# A minibinder for a bacterial winged helix-turn-helix transcriptional regulator

Target sequence: MKPKTTRRVGAECLGFTARLLSRVISAVYDDALAGVGLKVSQFSLLNAIANGEDPRPAELAKSLAMDESTLSRNVARMCARGWLRLEPGTEDRRSHQITVSEKGMGLLRRGYPAWQRAQGQVIKRLGPQGVTALKSVTRKLRASS

Starting binder: DLEELAKEGKVEEGFKKALEEFKKNPTAENILWLAYFITEIQPKAEPGSPELIAKAIEALDDD

This is the structural model for those sequences.
């Protein structure tokens, strides 16, 4: 592969840009949440489940645009920490349901002030145009079918 | 199998089996069964439960 081609890919790949953006933003939240013992991915998942209209893992993965196997691993790890519970479905025992434990709810409450500080920092750094663009592009790409 | 172990309330045996199946074939279904038995073993913790949970975490992290 020619050096010019590798430099073009490095400079132009939107997939790489999106991953870099995610890592930089997540680091701000992770730093703030470290004192509570959480990563932003865990805080967000606790919040999504606590707010959840559908506690089923497959539906949760779909709503979060996550691979099912990746979601399941995260759920299993959080169950091991006592933050989540997995219960059998009433209609189908393979239709598991996820709930946030009392310990998980406590972490969510304690993490909220740290999340707020990180949220404010990210908003300040992105500026109002950056925040609007980020939300708009995400909504547009998820609505594509 | 895992459904029958869960039905019979054999939580520790089910946990060990679920961990085994996950290591063989880490499908979403096998991972969720492991998560189920992780959940069940904690409320009824026995002397070996913290060690079993640690093994599950290690396996999930190594995958």

Every structure here was predicted, and every statement about binding was inferred from those predictions rather than measured.

## The end of helix 3 and the binder's tail

The starting binder served as the template, the best design so far, until another outranked it. The first mutation, Q42K in helix 3, was expected to hurt. Q42 had hydrogen-bonded to the backbone of target C79, whereas the lysine design could not be docked reliably. A neutral amide may have suited this spot better than a positive charge near target R81.

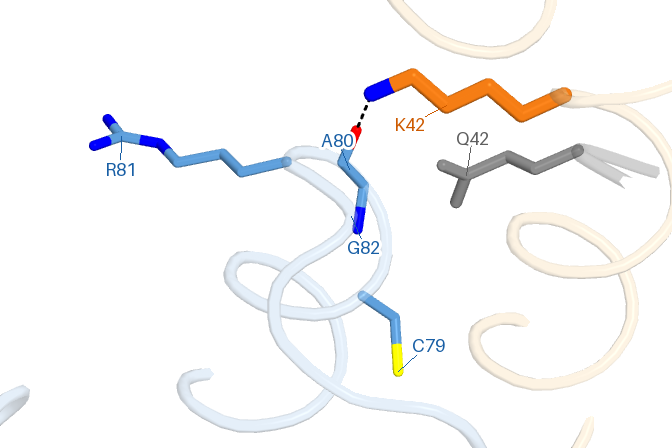
Q42K is shown near target C79, A80, R81 and G82, with the old side chain gray, the new one orange and target residues blue. The close-ups each come from a single predicted structure, whose polar contacts are dashed; a bond that most other predictions lack is treated as absent in the text.

D63E, at the binder's C-terminus, made no appreciable difference in the calculation. The longer glutamate kept the salt bridge to target R73 and also lay against that arginine, as did binder F22. Either acid apparently served.

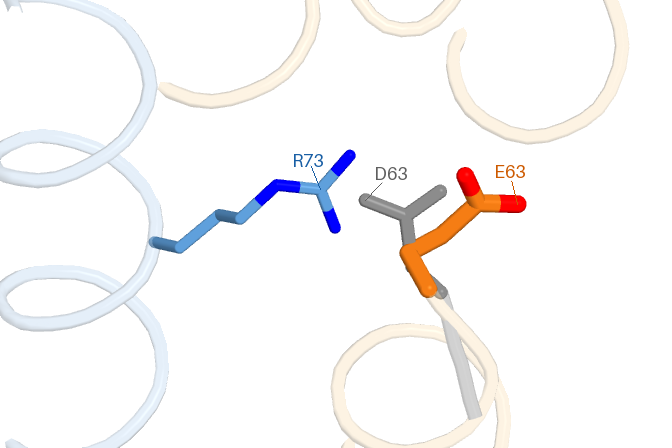
D63E is shown with target R73.

The calculation was likewise indifferent to T39N in helix 3. Threonine had rested on target R85 and hydrogen-bonded to the backbone of L86. Asparagine did the same, while also touching target C79 and bonding to the L84 backbone. Both small polar residues seemed suited to this exposed strand, and the added contacts brought no evident gain.

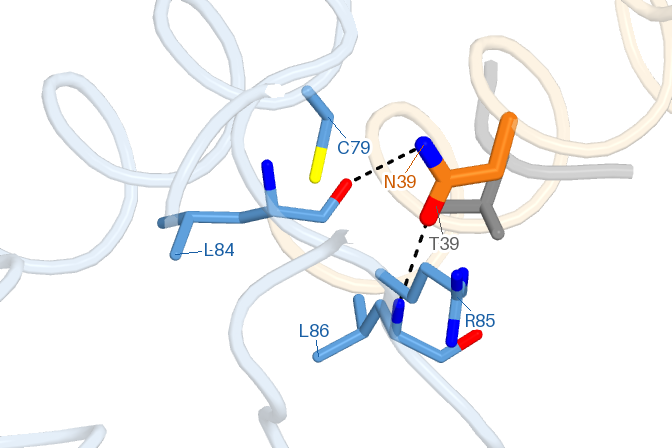
T39N is shown with target C79, L84, R85 and L86.

## Helix 1

Together, E3L and A6V were disfavored by the calculation. E3 had formed a salt bridge with target R94, and A6 had grazed target R93. The double mutant had no dependable binding pose. Greasier side chains may have been a poor match for these arginines, but neither mutation could be blamed individually.

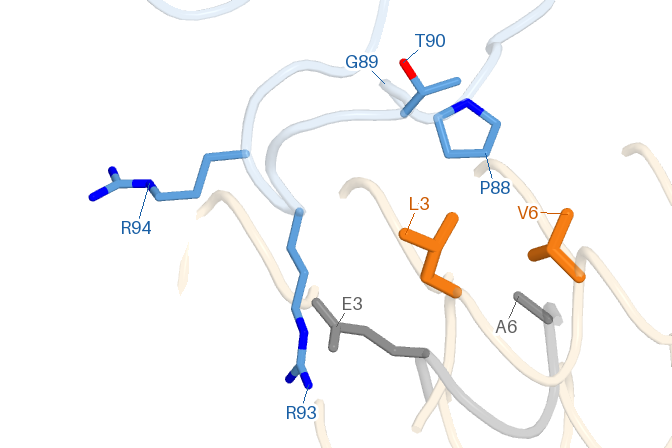
E3L and A6V are shown near target P88, G89, T90, R93 and R94.

## The middle and start of helix 3

L32K was expected to hurt severely. The leucine had nestled among target P57, S72 and L86, and with lysine the model found no convincing complex. The likely cost was burying a charge in a largely nonpolar site.

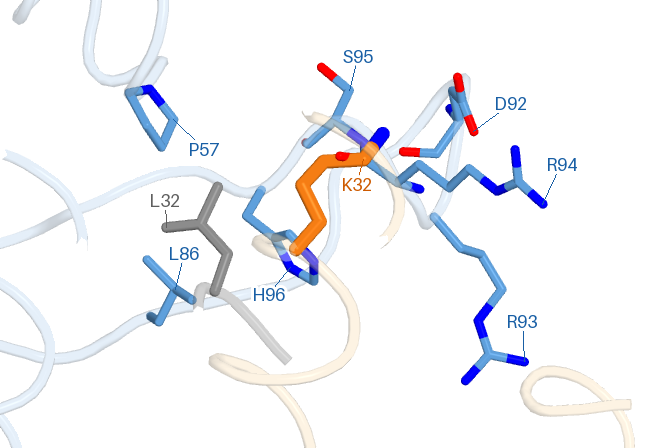
L32K, laid onto the earlier design's pose, is shown with target residues including P57, L86 and H96.

The calculation strongly disfavored A35V. Alanine had sat directly against target A76, and valine left the binder's placement uncertain. Where helices approach closely, even two extra methyl groups can hold them apart, which probably happened here.

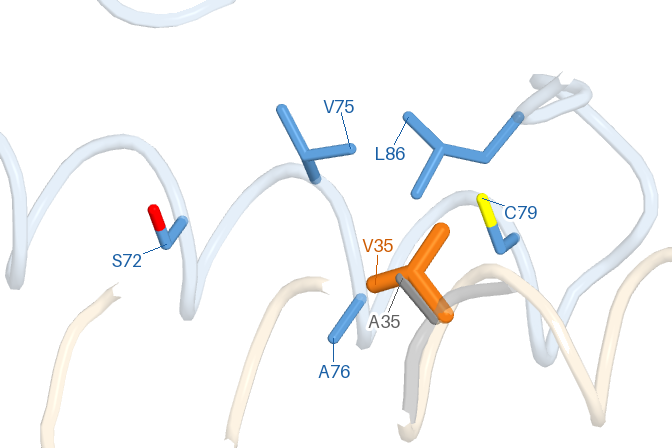
A35V, laid onto the earlier design's pose, is shown with target S72, V75, A76, C79 and L86.

A28P with I31T was expected to help, and this design became the template. P28 kept alanine's contact with target E68 and also reached S69. T31 lay on target S72 and R73, as isoleucine had, and binder F22 came against R73. Proline is well tolerated at the start of a helix, and threonine may have suited its polar neighbors, but the credit could not be divided.

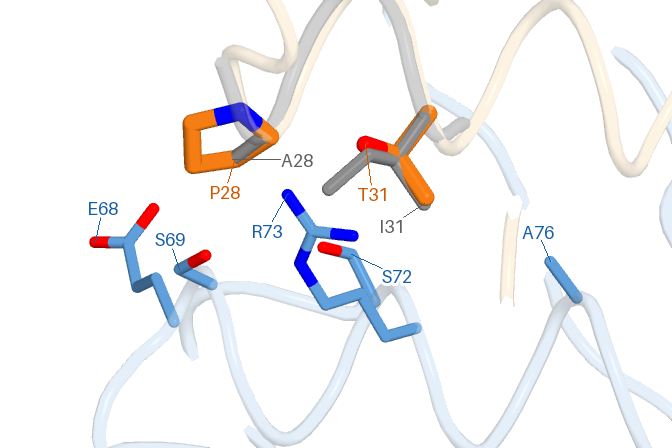
A28P and I31T are shown with target E68, S69, S72, R73 and A76.

## Around target A76

L60Q, in helix 4, was disfavored. Leucine had covered target A76 and R77, with its backbone hydrogen-bonded to R77, but glutamine made no lasting contact. Binder I57 also lost touch with target A80, D63 no longer lay against target R73, and the salt bridge from E29 to target R94 disappeared. The leucine's nonpolar bulk seemed to help seat the whole binder.

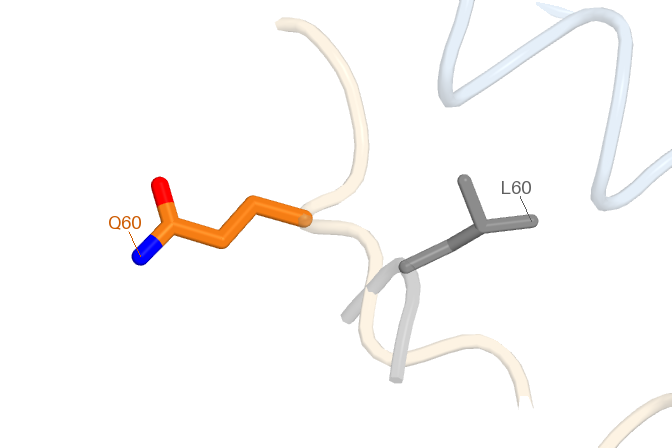
L60Q is shown with the old binder laid onto the new pose and no target residue close enough to be drawn.

Back in helix 3, A35L was expected to hurt badly. The template's alanine had fitted against target A76 and L86, while leucine yielded no trustworthy pose. Leucine forms helices readily, so size looked a likelier explanation than valine's branching near the backbone.

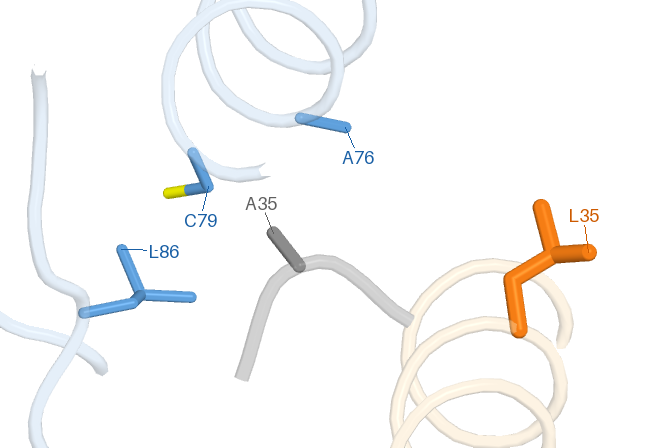
A35L, laid onto the earlier design's pose, is shown with target A76, C79 and L86.

## The contacts of helices 1 and 4

The calculation favored E3R, which was carried into the template. Glutamate had by then been leaning on target R93. Arginine only brushed target G89 and T90, and the salt bridge between binder E29 and target R94 was lost. These contacts did not explain the gain.

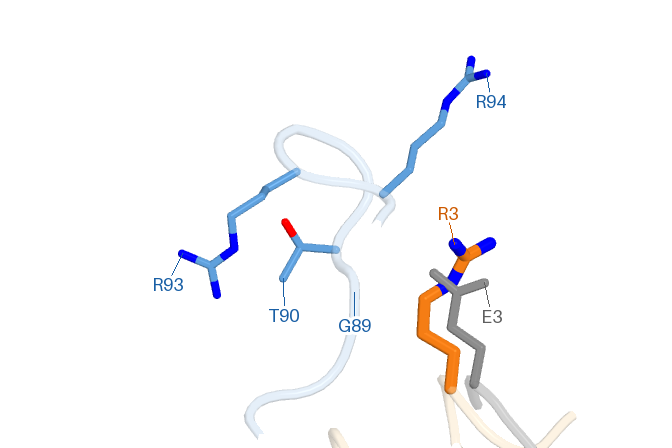
E3R is shown with target G89, T90, R93 and R94.

R3N combined with I53M was expected neither to help nor to hurt, so the template kept R3 and I53. Asparagine traded a glancing contact with target G89 and T90 for one with R93. In helix 4, methionine settled on target A80, which isoleucine had only skimmed. Both positions may have been permissive, or the two effects may have canceled.

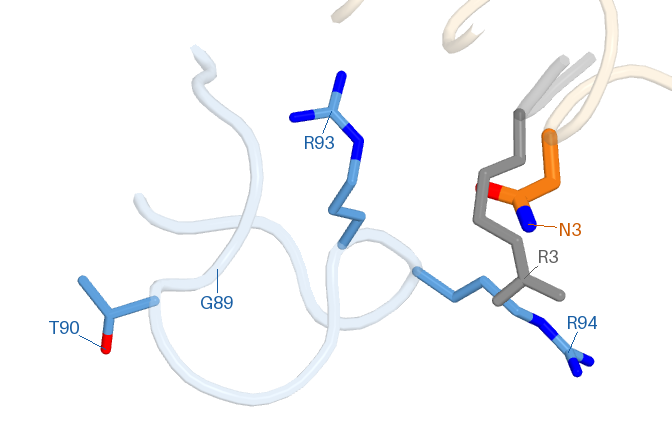
R3N is shown with target G89, T90, R93 and R94.

## The face of helix 3

A35I was heavily disfavored by the calculation. Alanine had been enclosed by target A76, C79 and L86, and the isoleucine design could not be placed with confidence. Valine, leucine and isoleucine had all fared alike, suggesting a recess too shallow for much more than a methyl group.

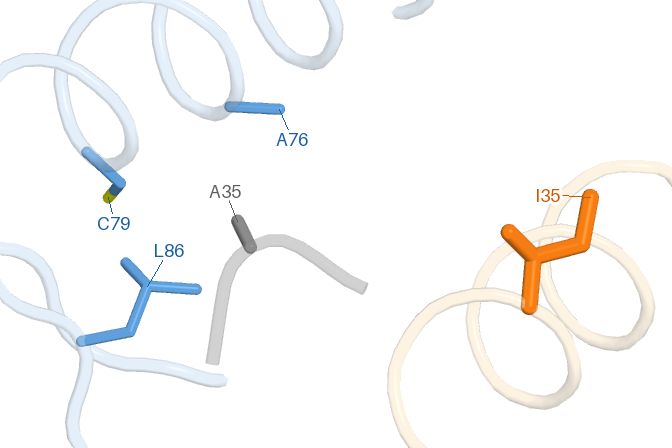
A35I, laid onto the earlier design's pose, is shown with target A76, C79 and L86.

P28S left predicted binding essentially unchanged, and the template retained proline. Serine touched target E68 just as proline had, so the ring appeared dispensable at this end of the helix.

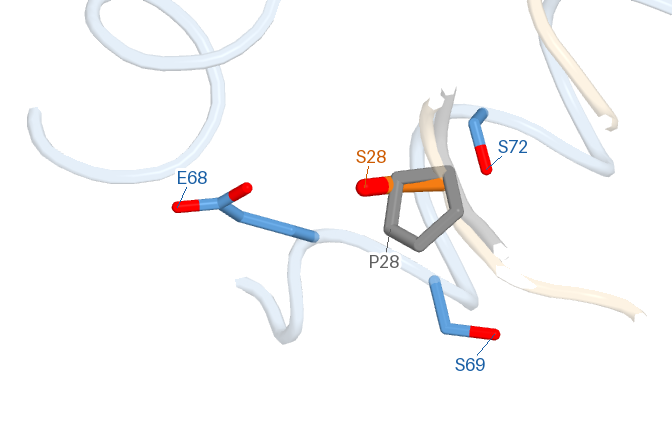
P28S is shown with target E68, S69 and S72.

## The rim of the interface

Tried on the current template, D63E was again neutral in the calculation. Aspartate had both lain against target R73 and formed a salt bridge with it. Glutamate kept only the packing, which suggested that this terminal ion pair contributed little.

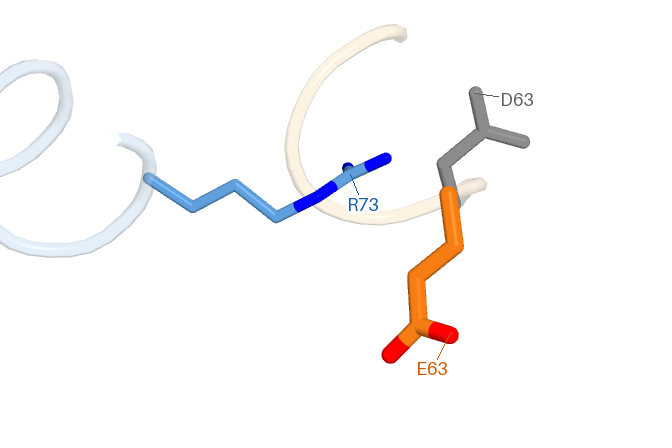
D63E is shown with target R73.

W33N, in helix 3, was neither favored nor disfavored. Tryptophan had spread over target P88 and H96, whereas asparagine hydrogen-bonded to H96. Binder Q42 also lost a hydrogen bond to the backbone of target A80. A small polar contact apparently could stand in for the large ring, though the template kept tryptophan.

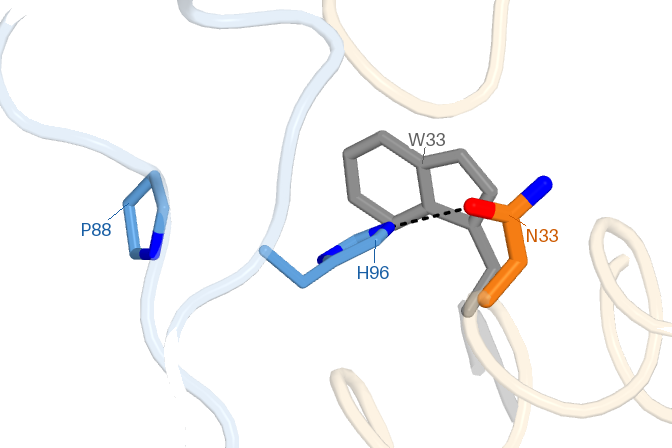
W33N is shown with target P88 and H96.

P43E, at the far end of helix 3, was expected to help greatly and joined the template. Proline had made no persistent contact, but glutamate formed a salt bridge with target R85, beside the strand contacts of binder T39. The new charge pairing plausibly drove the gain, and removing a proline from late in the helix may also have contributed.

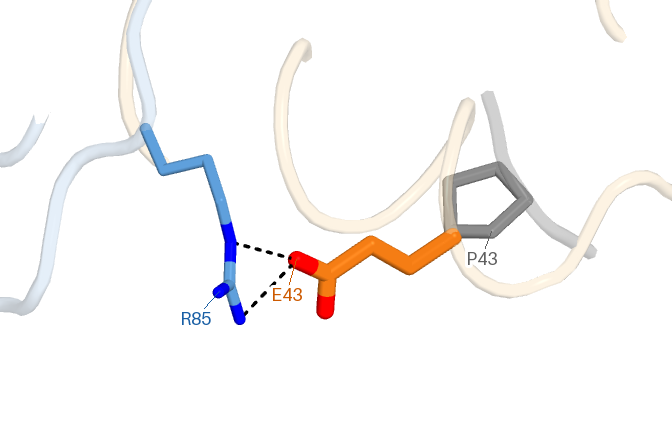
P43E is shown with target R85.

## The complex as a whole

The best design carried E3R, A28P, I31T and P43E. The calculation favored it by a wide margin over the starting binder and modelled its interface with confidence.

Final binder: DLRELAKEGKVEEGFKKALEEFKKNPTPENTLWLAYFITEIQEKAEPGSPELIAKAIEALDDD

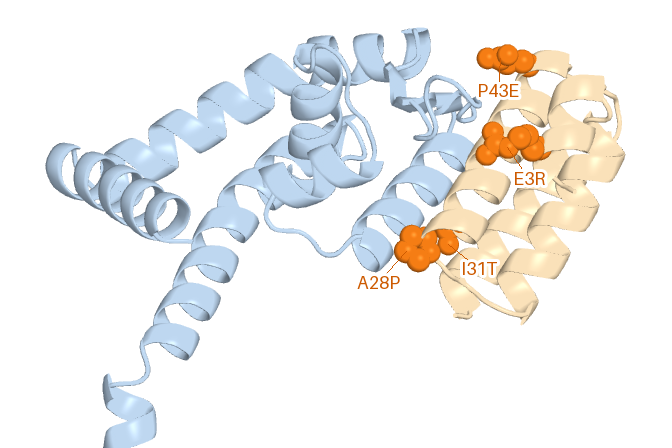
The whole final complex is shown with the target pale blue, the binder pale orange and the side chains that differ from the start as orange spheres.

## What the target asked of a binder

The predictions favored a snug nonpolar core: binder L32 against target P57 and L86, A35 against target A76, and L60 across target A76 and R77. Binder Y36, I38, I53 and I57 extended this surface, although only I53 among them was varied.

Around the core, they favored glutamate at position 43 for target R85, glutamine at 42 for the backbone of target C79 and A80, and threonine or asparagine at 39 for the target's strand. P28 with T31 was favored as a pair, and arginine was preferred to glutamate at 3. Positions 28, 33 and 63 accepted alternatives without gain.

Above all, the predictions argued against a side chain larger than alanine at 35 or a charge at 32. Lysine at 42, glutamine at 60 and the pairing of L3 with V6 were also to be avoided.